How does a binder grip a site where oily side chains lie among charges and backbone groups that would rather keep their water? The target, a DUF1952 domain-containing protein from Chloroflexota, poses this problem. One strand carries R4, I5, V6 and R7, with the helical residues L78 and M79 nearby, and another stretch presents the hydrophobic F46, I48, L51 and V53.

Target sequence: MFERIVRGIPLWLFREYIEQIGAEGKDDGWLHGEGWRARLTQIEDFEIGSLRVGQVRLEFEGEADSVAGAMAALEPKLMRGGG

The binder is a nanobody, numbered sequentially along its chain rather than by an antibody scheme.

Starting design: QVQLQESGGGLVQAGGSLRLSCATSTHTLSSYIFAWFRQAPGKEREFVAVLIPFLGKIDYANSVKNRFTISRDNAKNTVYLQMNSLKPEDTAVYYCAAEHLLTTTDVDGRFANWGQGTQVTVSS

The two are predicted to dock like this:
């Protein structure tokens, strides 16, 4: 299992990204893919100056190769490219 | 992780201008939040400016609004602080700071990555 904190992506959109890479929600509060599951938790905002930026904790569990593949598919969606 | 190196500080008379540069080791500035902080002798470090490229957001401390401008050059992997209408009160060591959009740790400060600082001295 490993964890990331992601800034600037609202929880609902983050969930959509995880579903786009092959997950379904279950009654246990996790999004389940093949060989892996992910959990998203809204946490306290990142604050700087007068700006507040949402933060979401991402937890991954599962087979190492499956989790690595899921994260590799997810990262481009999270980065969104600003430049 | 990301390495930051400030430059462009120096001695300038009140009313003058300086541009600080923050050279970064990343080729993807859009994956980071960048900020400038400053610390005068005997004072706590204070926020100056922030740039959040992936949200298109910029903010400034009230004391520097309309005088300072934060910007970036993606081709040079560099963040800038243009400082105009400088006052003696702006005298400080200026630090560039960065925080990745993805992080594995929550450190006590908001930023995990800091440059070494560059001295700005504004004479009366």
């Amino acid at each position: 299992m490993f964890e990331r904190i992601v800034r600037g992506i609202p929880l609902w959109l983050f969930r959509e990204y995880i579903e786009q890479i092959g997950a379904e929600g279950k009654d246990d509060g996790w999004l389940h893919g093949e060989g892996w599951r992910a959990r998203l938790t809204q946490i306290e905002d990142f604050e700087i100056g007068s700006l507040r930026v949402g933060q979401v904790r991402l937890e991954f569990e599962g087979e190492a190769d499956s989790v690595a593949g899921a994260m590799a598919a997810l990262e481009p969606k999270l980065m969104r490219g600003g430049g | 992780q990301v390495q930051l190196q400030e430059s462009g500080g120096g001695l300038v008379q009140a009313g003058g201008s300086l541009r600080l540069s923050c050279a970064t080791s990343t080729h993807t500035l859009s994956s980071y939040i960048f900020a400038w902080f400053r610390q005068a002798p005997g004072k706590e470090r204070e926020f100056v400016a922030v740039l959040i490229p992936f949200l298109g957001k910029i903010d400034y401390a009230n004391s520097v609004k309309n005088r300072f401008t934060i910007s970036r050059d993606n081709a040079k992997n560099t963040v800038y602080l243009q400082m105009n209408s400088l006052k003696p009160e702006d005298t400080a060591v200026y630090y560039c700071a960065a925080e990745h959009l993805l992080t594995t740790t929550d450190v006590d400060g908001r930023f995990a990555n800091w440059g070494q600082g560059t001295q700005v001295t504004v004479s009366s």

All structures and binding outcomes here are computed, and none comes from an experiment. Each mutant is built on and compared with the best design so far, called the template. At the start, the binder's CDR3 loop runs along the target strand, with E99 forming a salt bridge to target R7. CDR2 meets target S50, L51 and V53, and framework residue F47 rests on target I48.

Problem: Might a mutant with L101A and R110D, both in CDR3, be expected to bind more poorly?

Solution: No, binding should be similar, and the template stays. A101 keeps the backbone hydrogen bond with target R7 but gives up leucine's packing on target M79, and binder H100 loses its backbone bond to R7. R110 only grazes target F46, and D110 has no lasting contact. Leucine's packing appears dispensable, though one change could mask the other.

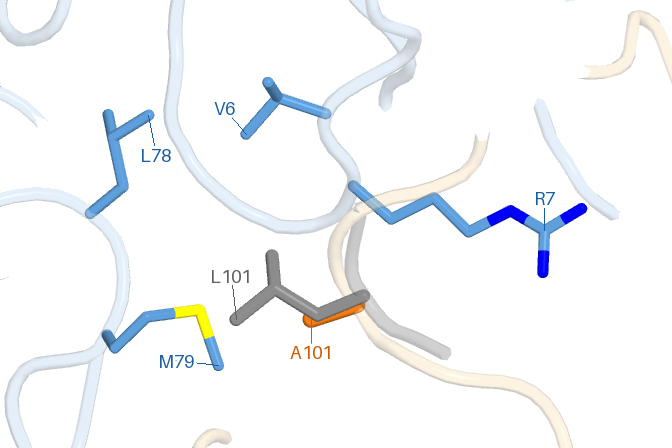
L101A near target V6, R7, L78 and M79, with the old side chain gray, the new one orange and target residues blue. Throughout, dashed lines are the polar contacts of just the one model drawn; only those that persist from model to model count as bonds in the text.

Problem: With I33L in CDR1 and L55F in CDR2, is the mutant predicted to bind more tightly than the template?

Solution: No, less tightly, so it is set aside. In the template, I33 lies against target F46 and L55 against target V53. The mutant cannot be placed reliably on the target, so its contacts offer no explanation, and neither change can be singled out.

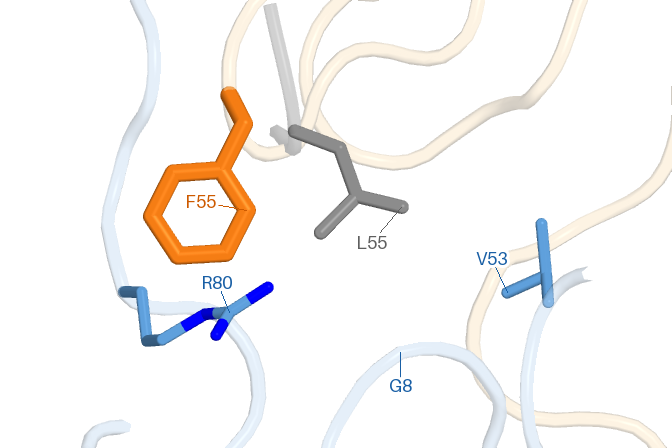
L55F near target G8, V53 and R80, with the mutant laid onto the template's pose.

Problem: In which direction do the CDR3 changes L102I and G109N shift predicted affinity?

Solution: Upward, and this mutant becomes the template. L102 touches target V6 and M79, while I102 also reaches R4 and L78. Isoleucine branches close to the backbone and favors extended chains, which may suit this spot between target strand and helix. N109 brushes target F46, where glycine has no steady contact. The credit belongs to the pair.

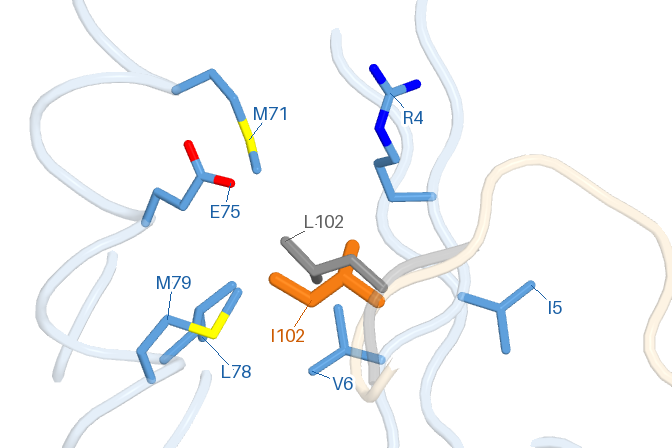
L102I among target R4, V6, L78 and M79.

Problem: Briefly, what do F54S in CDR2 and L101P in CDR3 do to modelled binding?

Solution: They impair it greatly, and both are dropped. F54 packs against target R7 and G82 and makes a backbone hydrogen bond with G83, whereas the small serine holds nothing steadily. P101 retains the backbone bond with target R7 and the contact with M79, but no longer packs on R7. Binder H100 also loses its bond to R7. Despite new contacts elsewhere, the looser hold on this arginine is a plausible cause.

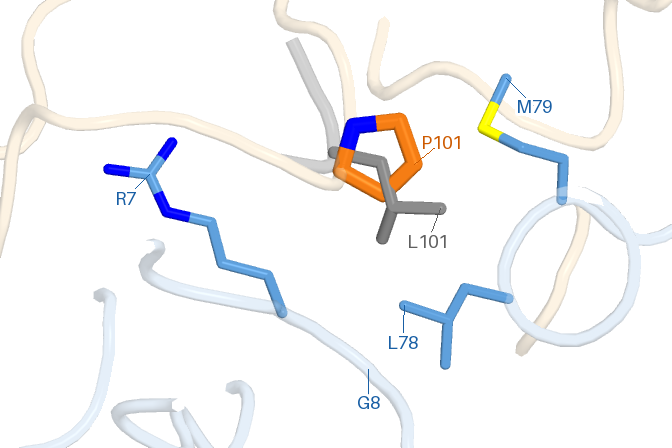
L101P beside target R7, G8, L78 and M79.

Problem: Would L101Q in CDR3 be worth keeping for binding purposes?

Solution: Yes, predicted binding improves, and Q101 enters the template. Glutamine keeps leucine's backbone bond and packing with target R7, and trades contact with M79 for hydrogen bonds to the backbone of target R7 and L78. Its amide apparently satisfies polar groups that a hydrocarbon cannot, outweighing that trade and the loss of binder F54's contact with target G82.

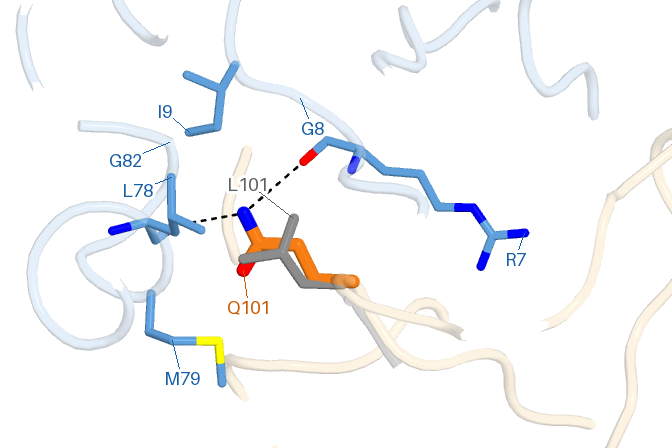
L101Q beside target R7, L78 and M79.

Problem: Are S31N in CDR1 and I52M in CDR2 tolerated without loss of affinity?

Solution: No, a large loss is predicted, and the template stands. N31 packs against target M79, which serine hardly reaches, and M52 extends isoleucine's contact with target L51 to V53. Meanwhile binder E99 leaves target F46. The longer side chains may nudge the binder out of position, though which one matters is unresolved.

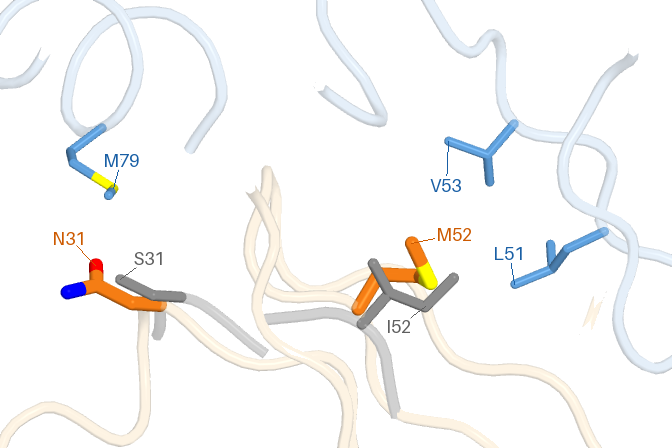
I52M and S31N with target L51, V53 and M79.

Problem: Might F54R in CDR2 be expected to weaken binding?

Solution: Yes, much poorer binding is expected, so F54 stays. Phenylalanine lies against target R7. Arginine instead hydrogen-bonds to the backbone of target G8 and R80 and touches I9, R80 and G81. Binder Q101 loses its packing and side-chain bond with target R7, and E99 loses target F46. The new bonds seem a poor exchange for an aromatic face against R7, whose positive charge may also repel the newcomer.

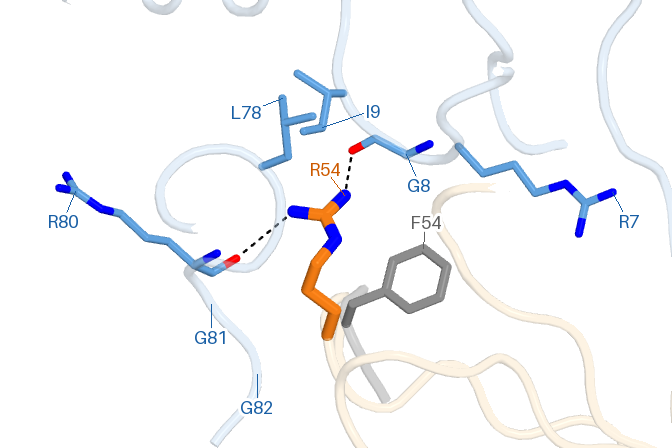
F54R near target R7, G8, I9, R80 and G81.

Problem: Is the F54Y mutant, altered in CDR2, predicted to bind more tightly than the template?

Solution: No, less tightly, and it is not kept. Tyrosine hydrogen-bonds to the backbone of target R7 in place of phenylalanine's packing on that residue. Binder I52 loses target L51, E99 loses F46, and H100 loses its bond to R7. Accommodating the hydroxyl may shift the ring and its neighbors, so aromaticity alone seems insufficient.

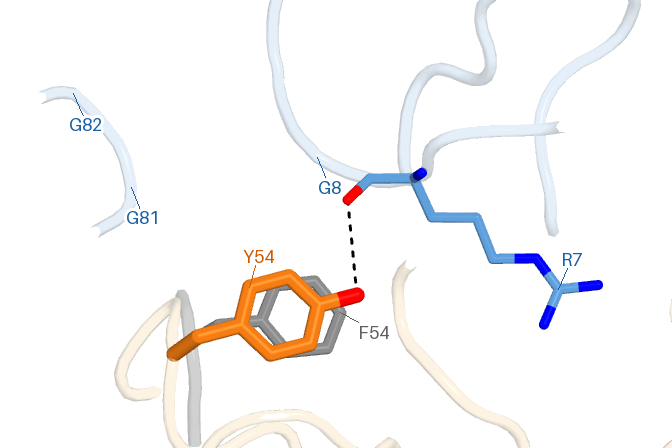
F54Y near target R7, G8, G81 and G82.

Problem: Which way do I52Y in CDR2 and N109L in CDR3 move affinity?

Solution: Downward; a steep drop is predicted, and both are discarded. In the current template, N109 packs on target F46 and E47 and hydrogen-bonds to the E47 backbone. Leucine keeps none of this. The bulky Y52 adds target V53 to its contact with L51, but binder F54 moves from target R7 to I9, and E99 loses F46. Crowding at 52, the missing amide at 109, or both could be responsible.

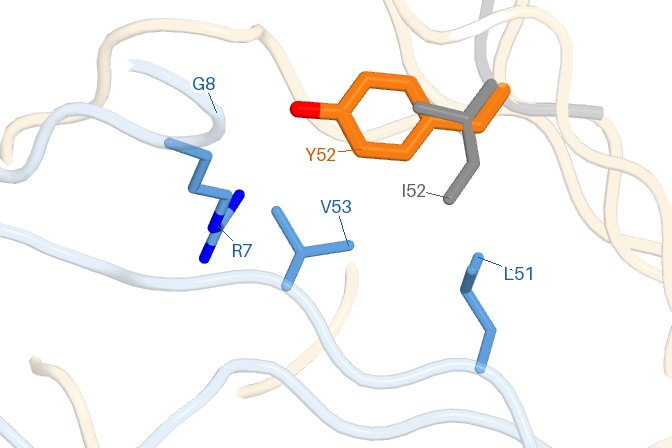
I52Y near target R7, G8, L51 and V53.

Problem: In short, how does L55N in CDR2 affect predicted binding?

Solution: It impairs it, so L55 remains. Leucine packs against target G8 and V53, while asparagine only skims V53 and G82. A polar amide is costly to strip of water, and here it appears to find no hydrogen bond in return.

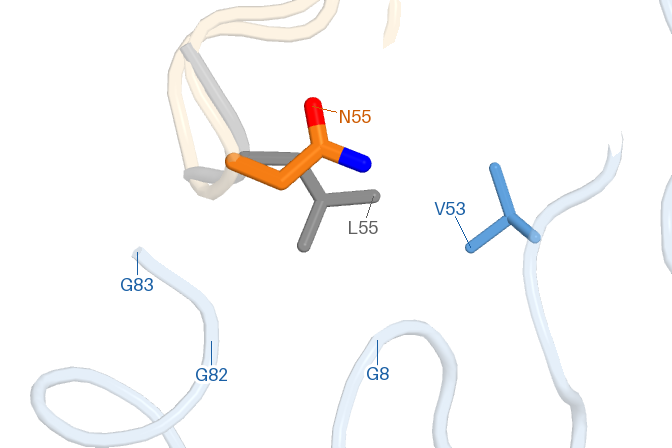
L55N beside target G8, V53 and G82.

Problem: If I52V were adopted in CDR2, would it earn its place?

Solution: Not especially; predicted binding barely changes, and the template keeps I52. Valine, one carbon smaller, scarcely reaches target L51, but binder V50 now packs against it. The neighbor may make up the difference, and the position seems to accept a little trimming.

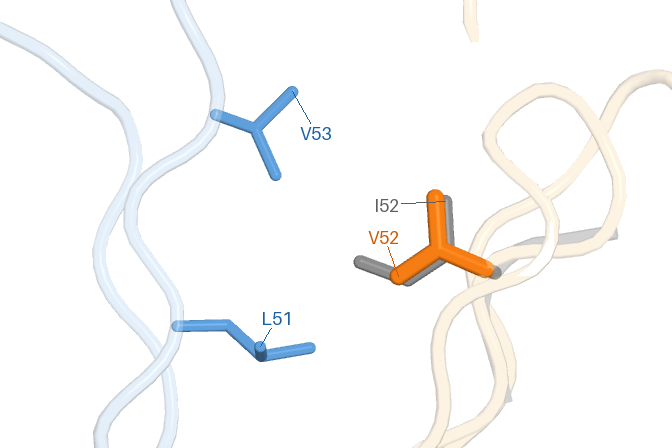
I52V beside target L51 and V53.

Problem: Can the binder take S31D in CDR1 and T105S in CDR3 without losing affinity?

Solution: Yes, predicted affinity is about the same, and neither is adopted. D31 packs on target M79, which serine only grazes, and residue 105 just brushes target I5 in either form. Both positions look peripheral. This tolerance at 31 hints that I52M drives the loss in the S31N, I52M mutant, although aspartate is not asparagine.

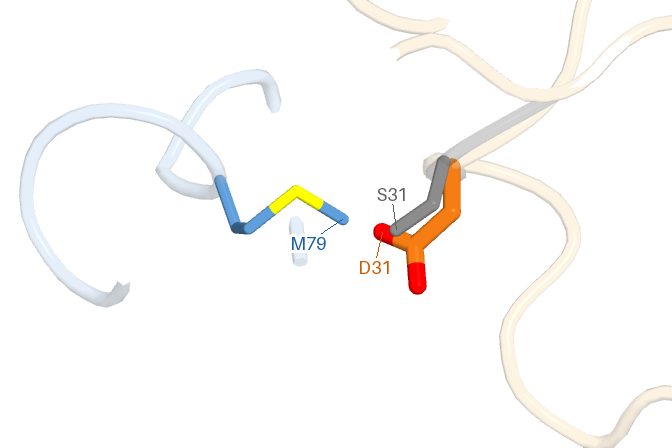
S31D beside target M79.

Problem: Might the CDR3 mutant H100N be expected to bind more poorly?

Solution: No, binding should be similar, and H100 stays. Asparagine loses histidine's packing against target M79 but preserves the hydrogen bond from its own backbone to target R7. That bond needs no particular side chain, and the contact with M79 seems to contribute little.

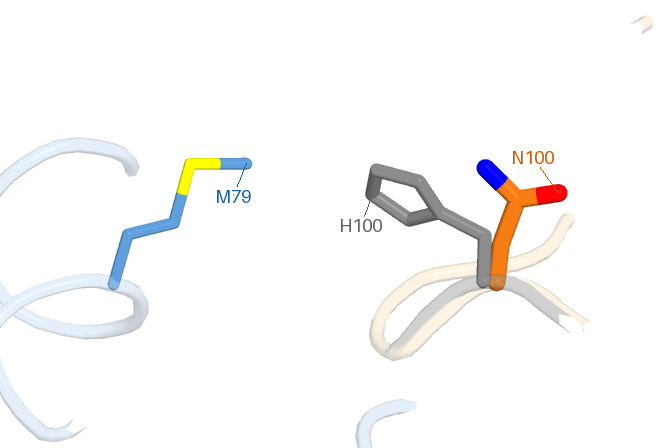
H100N beside target M79.

Problem: Do F54I in CDR2 and N109K in CDR3 give tighter predicted binding than the template?

Solution: No, far weaker, and the mutant is set aside. I54 abandons target R7 for M79, G81 and a backbone bond with G83. K109 loses asparagine's hold on target F46 and E47, despite a charge that might attract the glutamate. Binder R110 gains target F46, but E99 loses it and H100 loses its bond to R7. Either change could account for the drop.

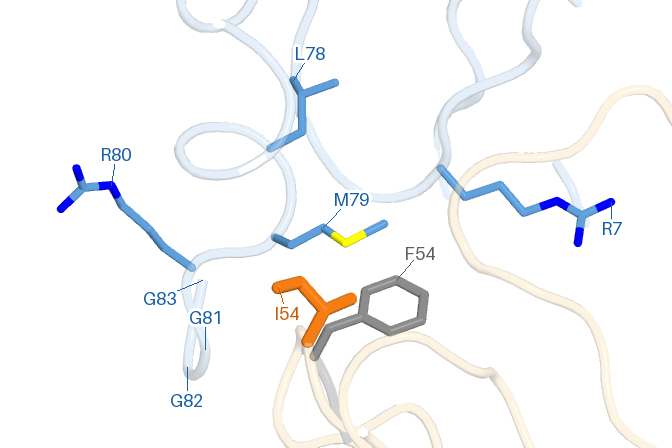
F54I near target R7, M79, G81 and G83.

Problem: Predict the direction in which F54G, in CDR2, shifts affinity.

Solution: Downward; affinity likely falls sharply, so the template is unchanged. Without the ring, residue 54 leaves target R7 and barely reaches G81 and G82. Binder E99 also loses its salt bridge to target R7 and its packing on R7 and F46. This suggests that phenylalanine helps position the arginine for its other partners, though glycine may also loosen the loop.

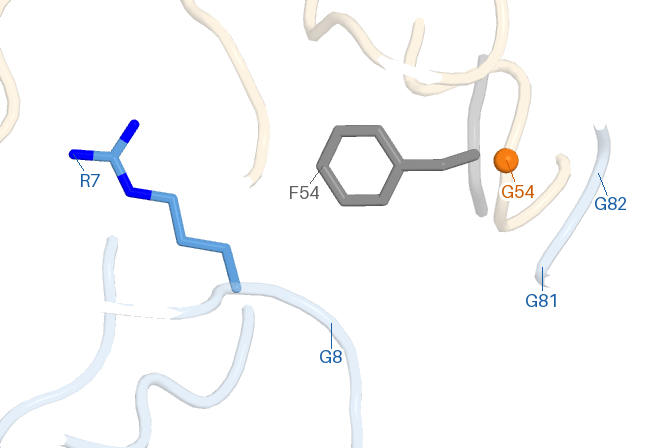
F54G near target R7, G81 and G82.

Problem: Briefly, what is the predicted effect of Q101I in CDR3?

Solution: It impairs binding, and Q101 is retained. Isoleucine keeps the backbone bond with target R7 and touches M79, while binder F54 gains target G8. Lost are glutamine's packing on R7 and its hydrogen bonds to the target backbone at R7 and L78. As with leucine, hydrophobic contact appears to be worth less here than those bonds.

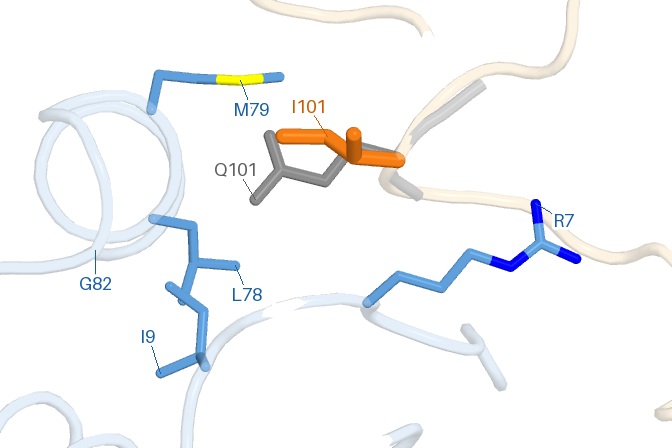
Q101I beside target R7, L78 and M79.

Problem: Would I102P in CDR3 be worth adopting?

Solution: No, modelled binding declines greatly, so I102 stays. Proline still touches target R4 and V6 but falls short of L78 and M79. Binder F54 and E99 stop packing on target R7, and I52 leaves L51. Proline's short ring and constrained backbone probably both break the link to the helix and distort the loop.

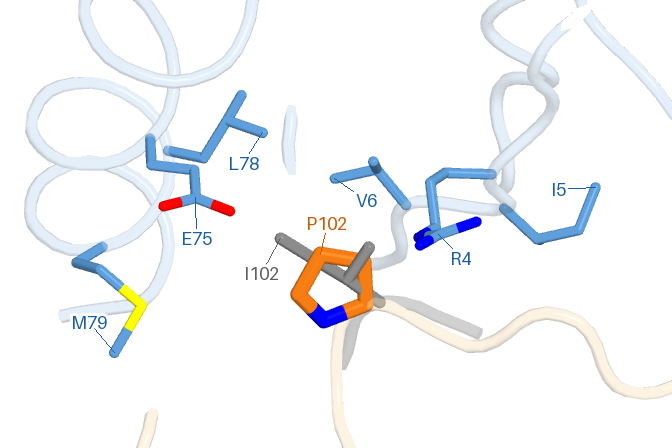
I102P among target R4, V6, L78 and M79.

Problem: Are the CDR3 changes T103W and D106W tolerated without loss of affinity?

Solution: No, predicted affinity falls a long way, and both are dropped. W103 keeps the backbone bond with target I5 but loses threonine's packing on it. W106 lies against target I5 and Q55, whereas aspartate only grazes R57, and binder E99 loses target F46. Together the large rings may be too bulky for CDR3 to sit closely along the strand.

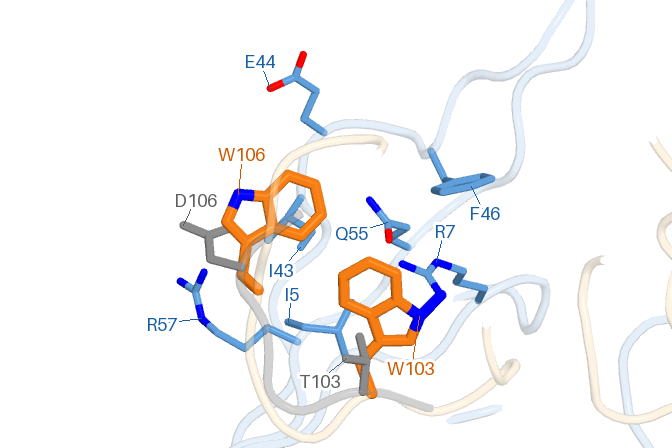
T103W and D106W near target I5, F46, Q55 and R57.

Problem: Might a mutant with T103V and V107S, both in CDR3, be expected to bind more poorly?

Solution: No, it should bind better, and it becomes the template. Valine has threonine's shape with a methyl replacing the hydroxyl. It keeps the backbone bond and packing with target I5 and adds packing on R7. S107 hydrogen-bonds to target R7, where V107 merely brushes Q55. The pair plausibly serves both the arginine's hydrocarbon stem and its polar groups, but their separate shares are unknown.

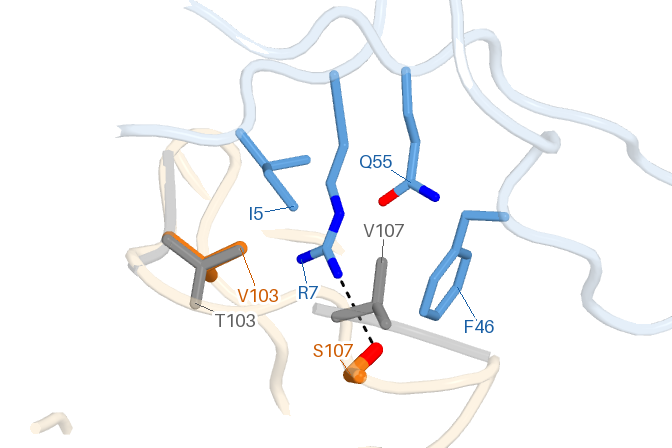
T103V and V107S near target I5, R7, F46 and Q55.

This mutant is the best design overall, carrying L101Q, L102I, T103V, V107S and G109N, all in CDR3. It is predicted to bind far better than the starting design, and its interface is modelled with confidence.

Final design: QVQLQESGGGLVQAGGSLRLSCATSTHTLSSYIFAWFRQAPGKEREFVAVLIPFLGKIDYANSVKNRFTISRDNAKNTVYLQMNSLKPEDTAVYYCAAEHQIVTTDSDNRFANWGQGTQVTVSS

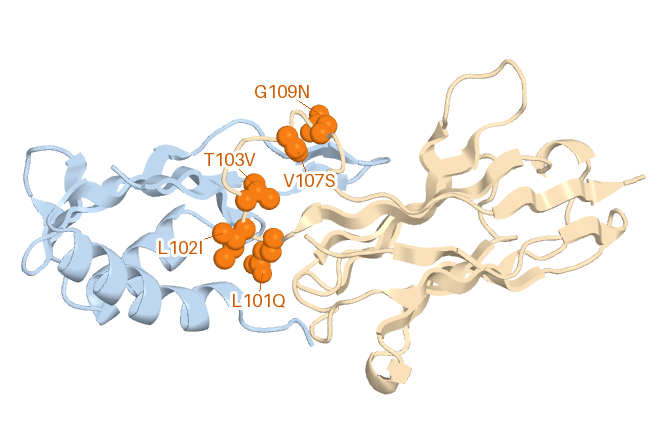
The final complex, with the target pale blue, the binder pale orange and the changed side chains as orange spheres.

What does this target want from a binder? The predictions favor surrounding target R7 with phenylalanine at binder position 54, a salt bridge from E99, and glutamine at 101 to bond with the target backbone at R7 and L78. Small side chains, valine at 103 and serine at 107, are favored as a pair. Backbone bonds from 101 and 103 align CDR3 with the target strand, and isoleucine at 102 spans strand and helix.

On the hydrophobic stretch, the models favor leucine at 55 against target V53, isoleucine or valine at 52 near L51, and asparagine at 109 beside F46 and E47, although 109 is never changed alone. Binder F47, V50 and F111 cover target I48, and D59 bonds to S50, but their importance is untested. Positions 31, 100, 105 and 110 appear more forgiving.

The predictions argue against every replacement tried for F54, a polar amide at 55, trading Q101 for a hydrophobic side chain, and proline at 102. On evidence from paired changes only, they also discourage extra bulk at 52, 103 and 106. Above all, they disfavor new contacts that come at the expense of the hold on target R7.